Substitutions in a minibinder against an Iris pallida kinase

The target was a non-specific serine/threonine protein kinase from Iris pallida.

Target sequence: MVFEFKCNGSLESWLYPKGNELLGLKTLNLVERINIAIDVAAALEYLHHHGQTPIIHCDLKPSNILLDDDMTALVSDLGLTRFINKPTTSSTSTFGIKGTIGYIPPECGMTNKVSTHGDVYSYGILLMELFTGKRPTDGAFKEGLTLRSFVKDGFSKGVMNVMDECLLENGVHDIDHTQKINHAITFECVSLVLKIGLLCTNDLPTERMEIKRARNELNEIKNIFFKK

Starting binder sequence: LSITVRIQAFLYDNRKELYEKLKEAAGDDGNLDNISDEVLEEVAEYMLEKFKEEEGDEDADIEELINIIRGGIPFLVKIKRRQ

Backbone model:
Amino acid sequence: MVFEFKCNGSLESWLYPKGNELLGLKTLNLVERINIAIDVAAALEYLHHHGQTPIIHCDLKPSNILLDDDMTALVSDLGLTRFINKPTTSSTSTFGIKGTIGYIPPECGMTNKVSTHGDVYSYGILLMELFTGKRPTDGAFKEGLTLRSFVKDGFSKGVMNVMDECLLENGVHDIDHTQKINHAITFECVSLVLKIGLLCTNDLPTERMEIKRARNELNEIKNIFFKK
Amino acid sequence: LSITVRIQAFLYDNRKELYEKLKEAAGDDGNLDNISDEVLEEVAEYMLEKFKEEEGDEDADIEELINIIRGGIPFLVKIKRRQ
Repeated sequence: MVFEFKCNGSLESWLYPKGNELLGLKTLNLVERINIAIDVAAALEYLHHHGQTPIIHCDLKPSNILLDDDMTALVSDLGLTRFINKPTTSSTSTFGIKGTIGYIPPECGMTNKVSTHGDVYSYGILLMELFTGKRPTDGAFKEGLTLRSFVKDGFSKGVMNVMDECLLENGVHDIDHTQKINHAITFECVSLVLKIGLLCTNDLPTERMEIKRARNELNEIKNIFFKK
Repeated sequence: LSITVRIQAFLYDNRKELYEKLKEAAGDDGNLDNISDEVLEEVAEYMLEKFKEEEGDEDADIEELINIIRGGIPFLVKIKRRQ
């Protein structure tokens, strides 16, 4: 039984605030985004490896990630996972396709079987969304451009040009020239996280990074930030 | 930290000067939509010299600077519009 308590709402409301929330009162800094990414990876690792049979979430996205008073991320909406444990029957549909557009792994339309690799794909999309501030369905993504290709191109165009600008604007008041060292650490951390996102979204499911490895690498990235 | 990350931090820290050099090199209309490769190369060379003065003589790749500057034009225009 999952006890859900809406202390700070969903990750979606923090990434895409509406109305009065546009005053910037509730924004996520770099460390908070890395911690959320770690928490979500740990939740997926638990679902995938906790019991004898993996539990597949199938609808991982920001609105299904709730933030408590400590800003710890909790994965919600586990009701869809029960449909996934029965690739069998039945009904009409498109039961392998029920996820959310933008997060659905590419193999979903080719098979009715689900796997942990599908959740890893959605997690990689979530990572890229979390650090770019752009929905995978953003209106700018058209004519073959996707969130994934936008991020991939960013390694040649510079990560500062694809990352969420809020991560740059939340710097200290200090006009001191030592600020350029802080931006370099920020760019390093963001580049490494986006690389994990790309490695989680390979078209071939078996070539995607494993969620345990993603969590471990995110912890190493967090250590880069706190070394200074 | 890699040279690539330090170049990006440098360009961000100098973004106002970068924008003004692009506008100057683009001519009277200041249109950044179709900046020629010659303008990008000229501005990149200027920024590379400044980078070397501040960070030392390193193996910074001019083509990498050109790509980062080109990719950053929409960001630079967006910042200016908020003023």

All structures and binding effects described here were computed, and none has been tested experimentally.

Step 1. Carrying D13E+F75Y, the binder was predicted to bind better than the starting design. On helix 1, the longer E13 traded contact with target K180 for packing and a hydrogen bond with H183. On helix 3, Y75 lay against target E165, whereas F75 had met L168. Binder E54 lost its salt bridge to target K180. Either substitution could have supplied the gain, and both entered the parent sequence.

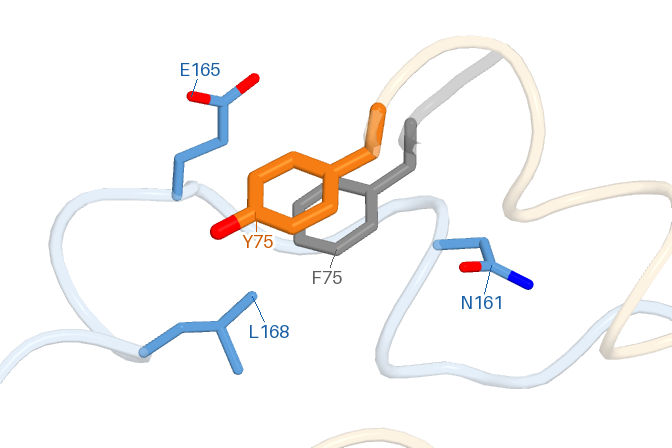
F75Y beside target N161, E165 and L168, with the old side chain gray, the new one orange and target residues blue. Throughout, dashed lines are the polar contacts of just the one model drawn; the text goes by what most predictions agree on, which may be fewer bonds.

Step 2. For L1M+Q8E+Y12R, predicted binding went sharply downward. The variant could not be placed reliably, so only the parent's contacts offered clues. There, binder Q8 hydrogen-bonded to the backbone of target V159 and M160, while Y12 lay against target L168, H183 and F187. Putting charges into this partly hydrophobic site was probably costly. The parent sequence stayed.

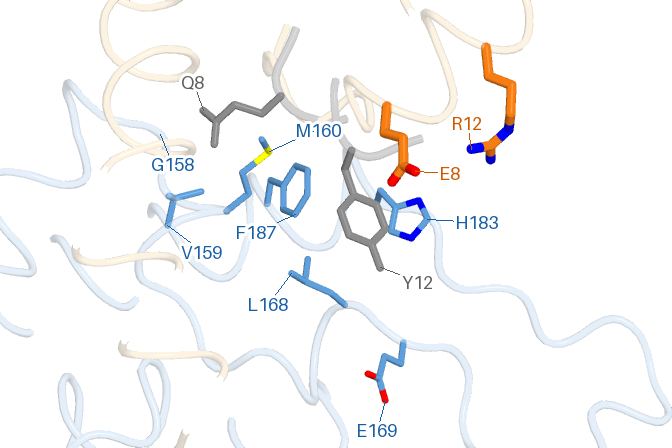
Q8E and Y12R superimposed on the parent's pose, near target G158, V159, M160, L168, H183 and F187.

Step 3. Next came L1V+Y12A, and the prediction was greatly reduced binding. No dependable complex emerged, and the pair was dropped. Alanine could replace neither the ring of Y12 nor its hydrogen bond to the target L168 backbone, although shortening L1, which had rested on target A184 and E188, may also have mattered.

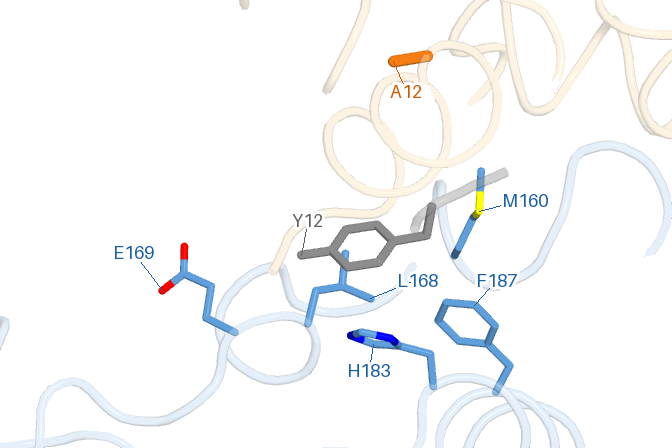
Y12A overlaid on the parent's pose, with target M160, L168, H183 and F187.

Step 4. Edited by L1P+N67D+I68V, the binder was expected to bind less strongly. P1 kept target A184 but lost E188. On helix 3, V68 only skimmed the target loop region, where I68 had engaged K157 and made a backbone hydrogen bond to N161; D67 remained as peripheral as N67. Hydrogen bonds from binder Q8 to target M160 and from Y12 to L168 also disappeared, suggesting a generally looser fit. None was kept.

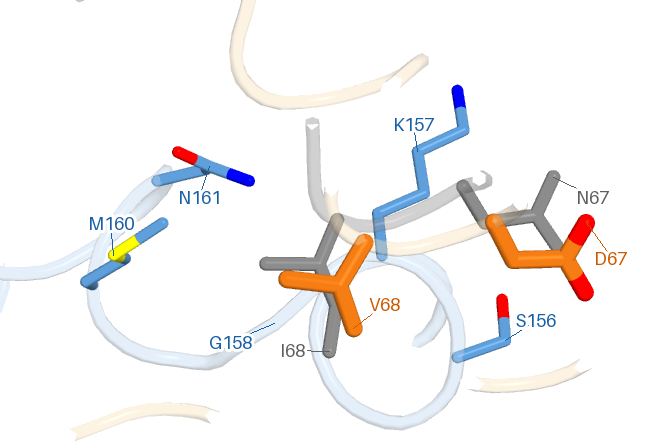
I68V and N67D beside target S156, K157, G158, M160 and N161.

Step 5. With L1M+K16R introduced, predicted affinity fell. M1, in the binder's N-terminal loop, added target I185 to the A184 and E188 contacts of leucine, while position 16 had no lasting target contact with either residue. The contacts did not explain the decline, and the parent sequence was retained.

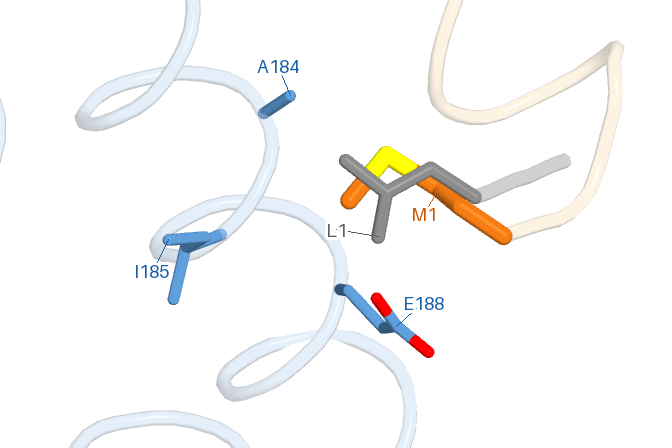
L1M next to target A184, I185 and E188.

Step 6. The takeaway for Q8F+N67Y was that modelled binding deteriorated badly. The binder's position was too uncertain to read new contacts. A phenyl ring cannot donate glutamine's hydrogen bonds to the target backbone and may have crowded that site, though the bulkier residue at the marginal position 67 could have contributed. Both were discarded.

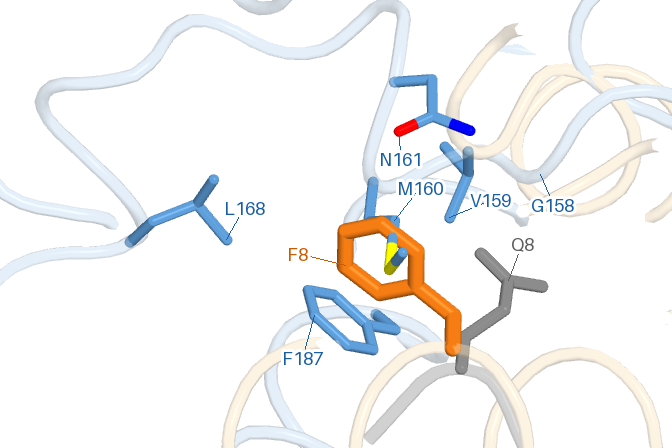
Q8F laid onto the parent's pose, near target G158, V159, M160 and F187.

Step 7. Carrying V5I+G72V, the binder outperformed the parent sequence in the prediction. I5 kept valine's partners, target A184, F187 and E188, with a slightly larger side chain. G72 had only grazed target N161, but V72 settled against M160, as did binder Y12 and Y75, and the backbone of binder G71 hydrogen-bonded to N161. Enclosing that hydrophobic methionine plausibly outweighed the loss of the Q8–M160 and Y12–L168 hydrogen bonds and of the I68–K157 contact. Both substitutions were carried forward.

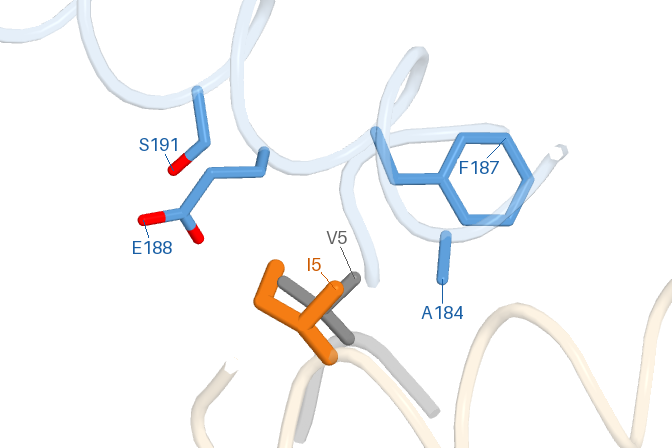
V5I among target A184, F187, E188 and S191.

Step 8. For I5Y+E13L, the computed direction of binding was downward. Y5 extended to target S191, but binder L1 shifted from E188 to I185. L13 lay against target K180 and gave up glutamate's hydrogen bond to H183. The missing polar contact or an oversized residue at position 5 may have been responsible, despite a restored bond from binder Y12 to the target L168 backbone. The parent sequence stood.

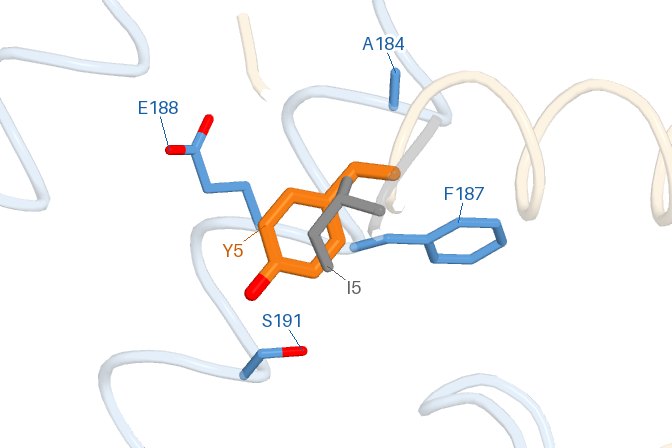
I5Y with target A184, F187, E188 and S191.

Step 9. The call for I5N+Y12L+K78F was a large reduction in predicted binding. N5 hydrogen-bonded to target E188 but left A184. L12 retained only H183, losing M160, L168 and F187, and F78 could not form lysine's salt bridge with target E165. Binder G71 also lost its bond to N161. New hydrogen bonds from binder S2 and Q8 apparently could not replace so much hydrophobic and ionic contact, and the variant was set aside.

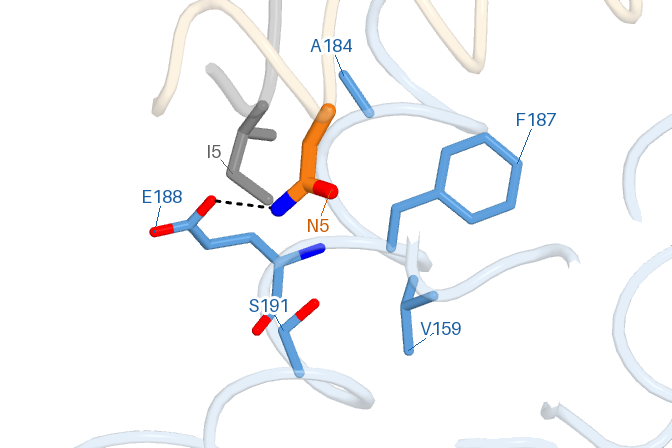
I5N near target V159, A184, F187, E188 and S191.

Step 10. Once edited by L1K+Y12D+V72M, the binder was expected to bind far less strongly. Its pose shifted, and K1 hardly reached target E188. D12 hydrogen-bonded to target H183 and still met F187, but lost M160 and L168, whereas M72 maintained the M160 contact. Binder I5, A9 and E13 all lost interactions with target A184 or H183, suggesting that the charged replacements had unseated helix 1. The parent sequence was unchanged.

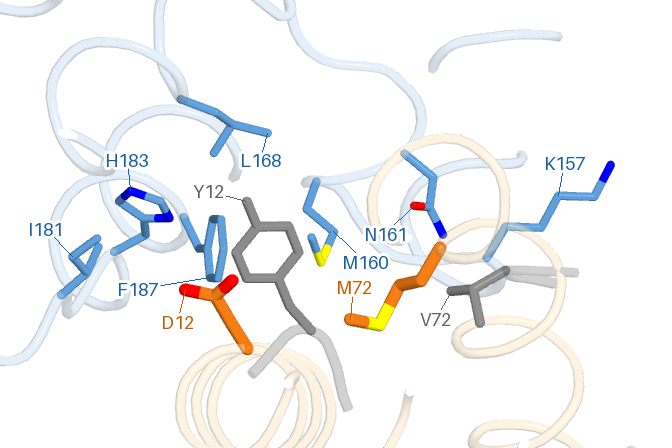
Y12D and V72M near target M160, N161, L168, H183 and F187.

Step 11. With L1M+F10Y+I73A in place, predicted affinity rose. M1 again added target I185, while positions 10 and 73 made no persistent target contact before or after. Binder Y75 gained a hydrogen bond to target E165 and contact with L168, and L76 reached M160, although Y12 left M160 and K78 lost its salt bridge. Since L1M had also appeared in the decline at step 5, an indirect adjustment of helix 3 may have mattered here. All three joined the parent sequence.

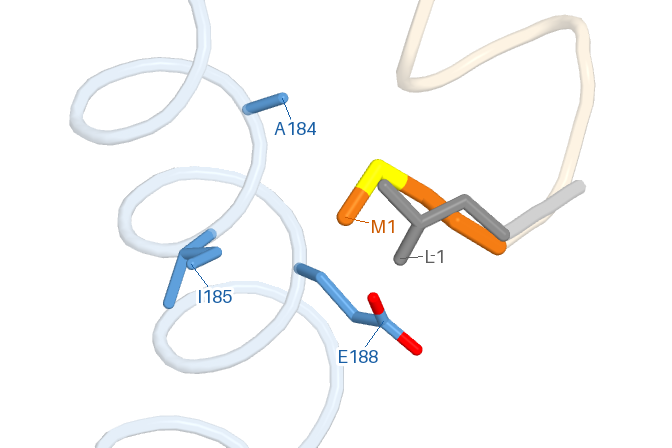
L1M alongside target A184, I185 and E188.

Step 12. The takeaway for E20D+K50R was that computed binding held about steady. Both substitutions conserved charge, on helices 1 and 2 respectively, and neither position engaged the target consistently in either form. They were not adopted.

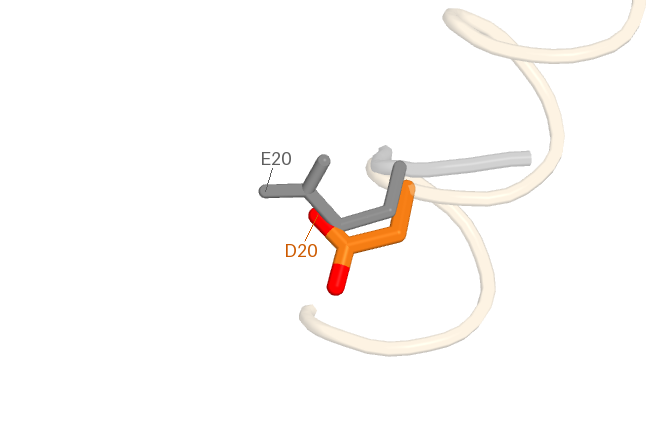
E20D, with no target residue near enough to be drawn.

Step 13. Carrying E13D+L18F, the binder was modelled as binding better than the parent sequence. D13, the starting residue, now hydrogen-bonded to target H183, without glutamate's packing against K180 and H183. Position 18 stayed off the interface. Binder Y12 regained target M160 while Y75 lost L168. These contacts did not clearly explain the gain, though F18 might have altered the binder's internal packing. Both were kept.

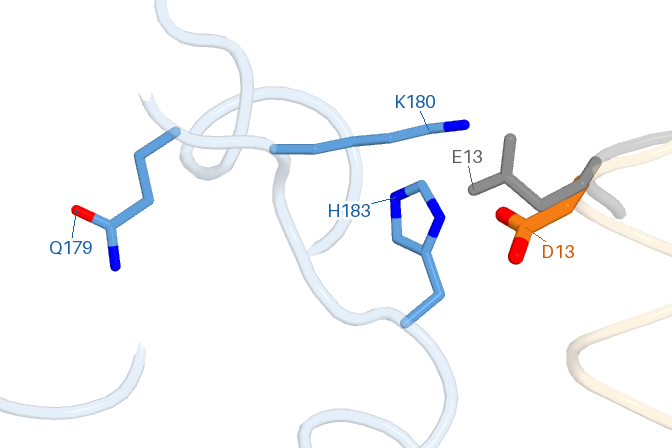
E13D beside target Q179, K180 and H183.

Step 14. For Y12H+R82Q, predicted binding turned steeply downward. The smaller, more polar H12 still met target L168, H183 and F187 but no longer M160. Q82 lost the salt bridge that arginine had made from helix 3 to target E165, and binder I5 slipped off A184. Both the reduced ring and the missing charge were plausible causes, and neither was retained.

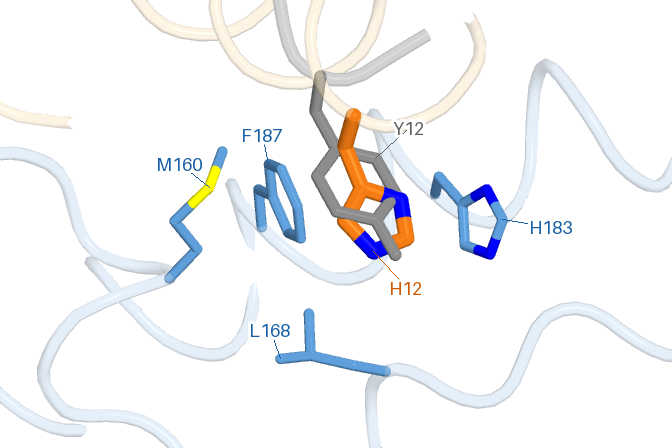
Y12H among target M160, L168, H183 and F187.

Step 15. Next was M1L+V72G, with a prediction of much weaker binding. These reversions removed the contact of position 1 with target I185 and left position 72 merely brushing M160; binder L76 lost M160 too. Recovery of the Y75–L168 contact and the K78–E165 salt bridge did not compensate. The result fitted a need to cover target M160, without isolating it. The parent sequence stayed.

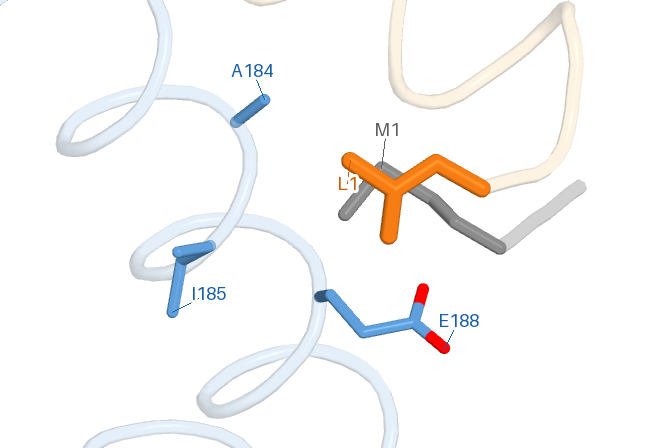
M1L next to target A184, I185 and E188.

Step 16. Edited by N31D+E49K+I79K, the binder was expected to bind about as strongly as before. Position 31, in a loop, and position 49, on helix 2, remained clear of the target. I79 had been at the fringe of target E165, but K79 made no lasting contact despite its complementary charge. None was carried forward.

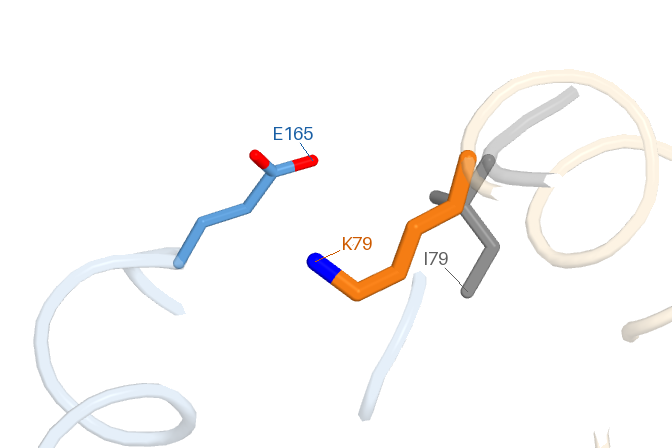
I79K near target E165.

Step 17. With Q8S+K52E introduced, modelled affinity dropped. S8 still touched target F187 but was probably too short to reproduce glutamine's hydrogen bond to the V159 backbone. Position 52 had no stable target contact in either form, making that lost bond the likelier cause. The parent sequence was retained.

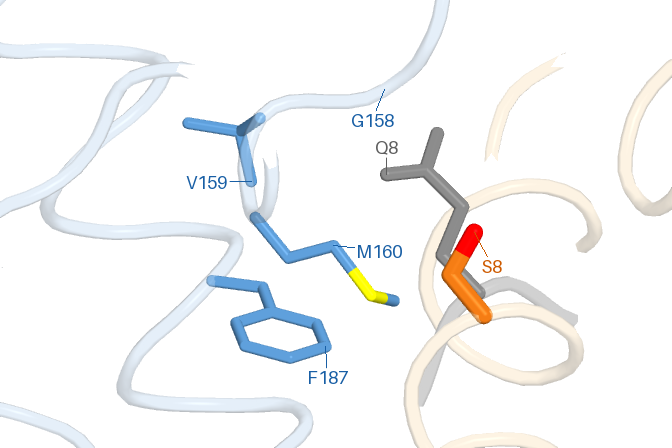
Q8S with target G158, V159, M160 and F187.

Step 18. The takeaway for Q8R+Y75H+L76V was a severe deterioration in predicted binding. R8 lay across target G158, M160 and F187, bonding to the backbone of S156 instead of V159. H75 kept M160 but lost E165, V76 no longer held the target, and binder Y12 and I5 lost M160 and A184 respectively. Arginine's extra reach apparently could not offset the smaller side chains on helix 3, and may itself have disturbed the fit. The variant was rejected.

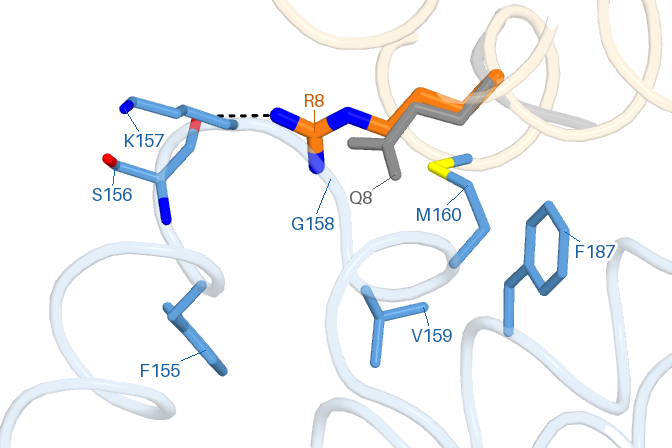
Q8R near target S156, G158, V159, M160 and F187.

The best design overall was the one from step 13, predicted to bind far better than the start, with a confidently modelled interface. Its net substitutions were L1M+V5I+F10Y+L18F+G72V+I73A+F75Y.

Final binder sequence: MSITIRIQAYLYDNRKEFYEKLKEAAGDDGNLDNISDEVLEEVAEYMLEKFKEEEGDEDADIEELINIIRGVAPYLVKIKRRQ

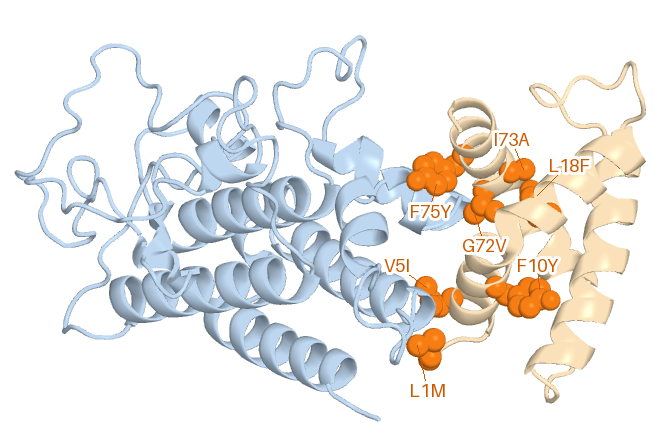
The final complex, with the target pale blue, the binder pale orange and side chains that differ from the start as orange spheres.

The predictions favored a binder that covered the target's hydrophobic residues with helices 1 and 3. On helix 1, that meant a large aromatic at position 12, spanning target M160, L168, H183 and F187, with small A9 alongside and a medium aliphatic such as I5 against A184, F187 and E188. M1 extended this patch to I185, although its own benefit remained uncertain. On helix 3, V72, Y75 and L76 surrounded target M160.

The favored polar contacts were specific: glutamine at binder position 8 for the target V159 backbone, an acidic residue at 13 for H183, the G71 backbone for N161, and the Y75 hydroxyl and positively charged R82 for E165.

The predictions argued against smaller or charged residues at position 12, replacing Q8, and trimming the side chains around target M160. Additional hydrogen bonds did not rescue variants that gave up hydrophobic contact. Because every step combined substitutions, these preferences remained inferences from recurring patterns.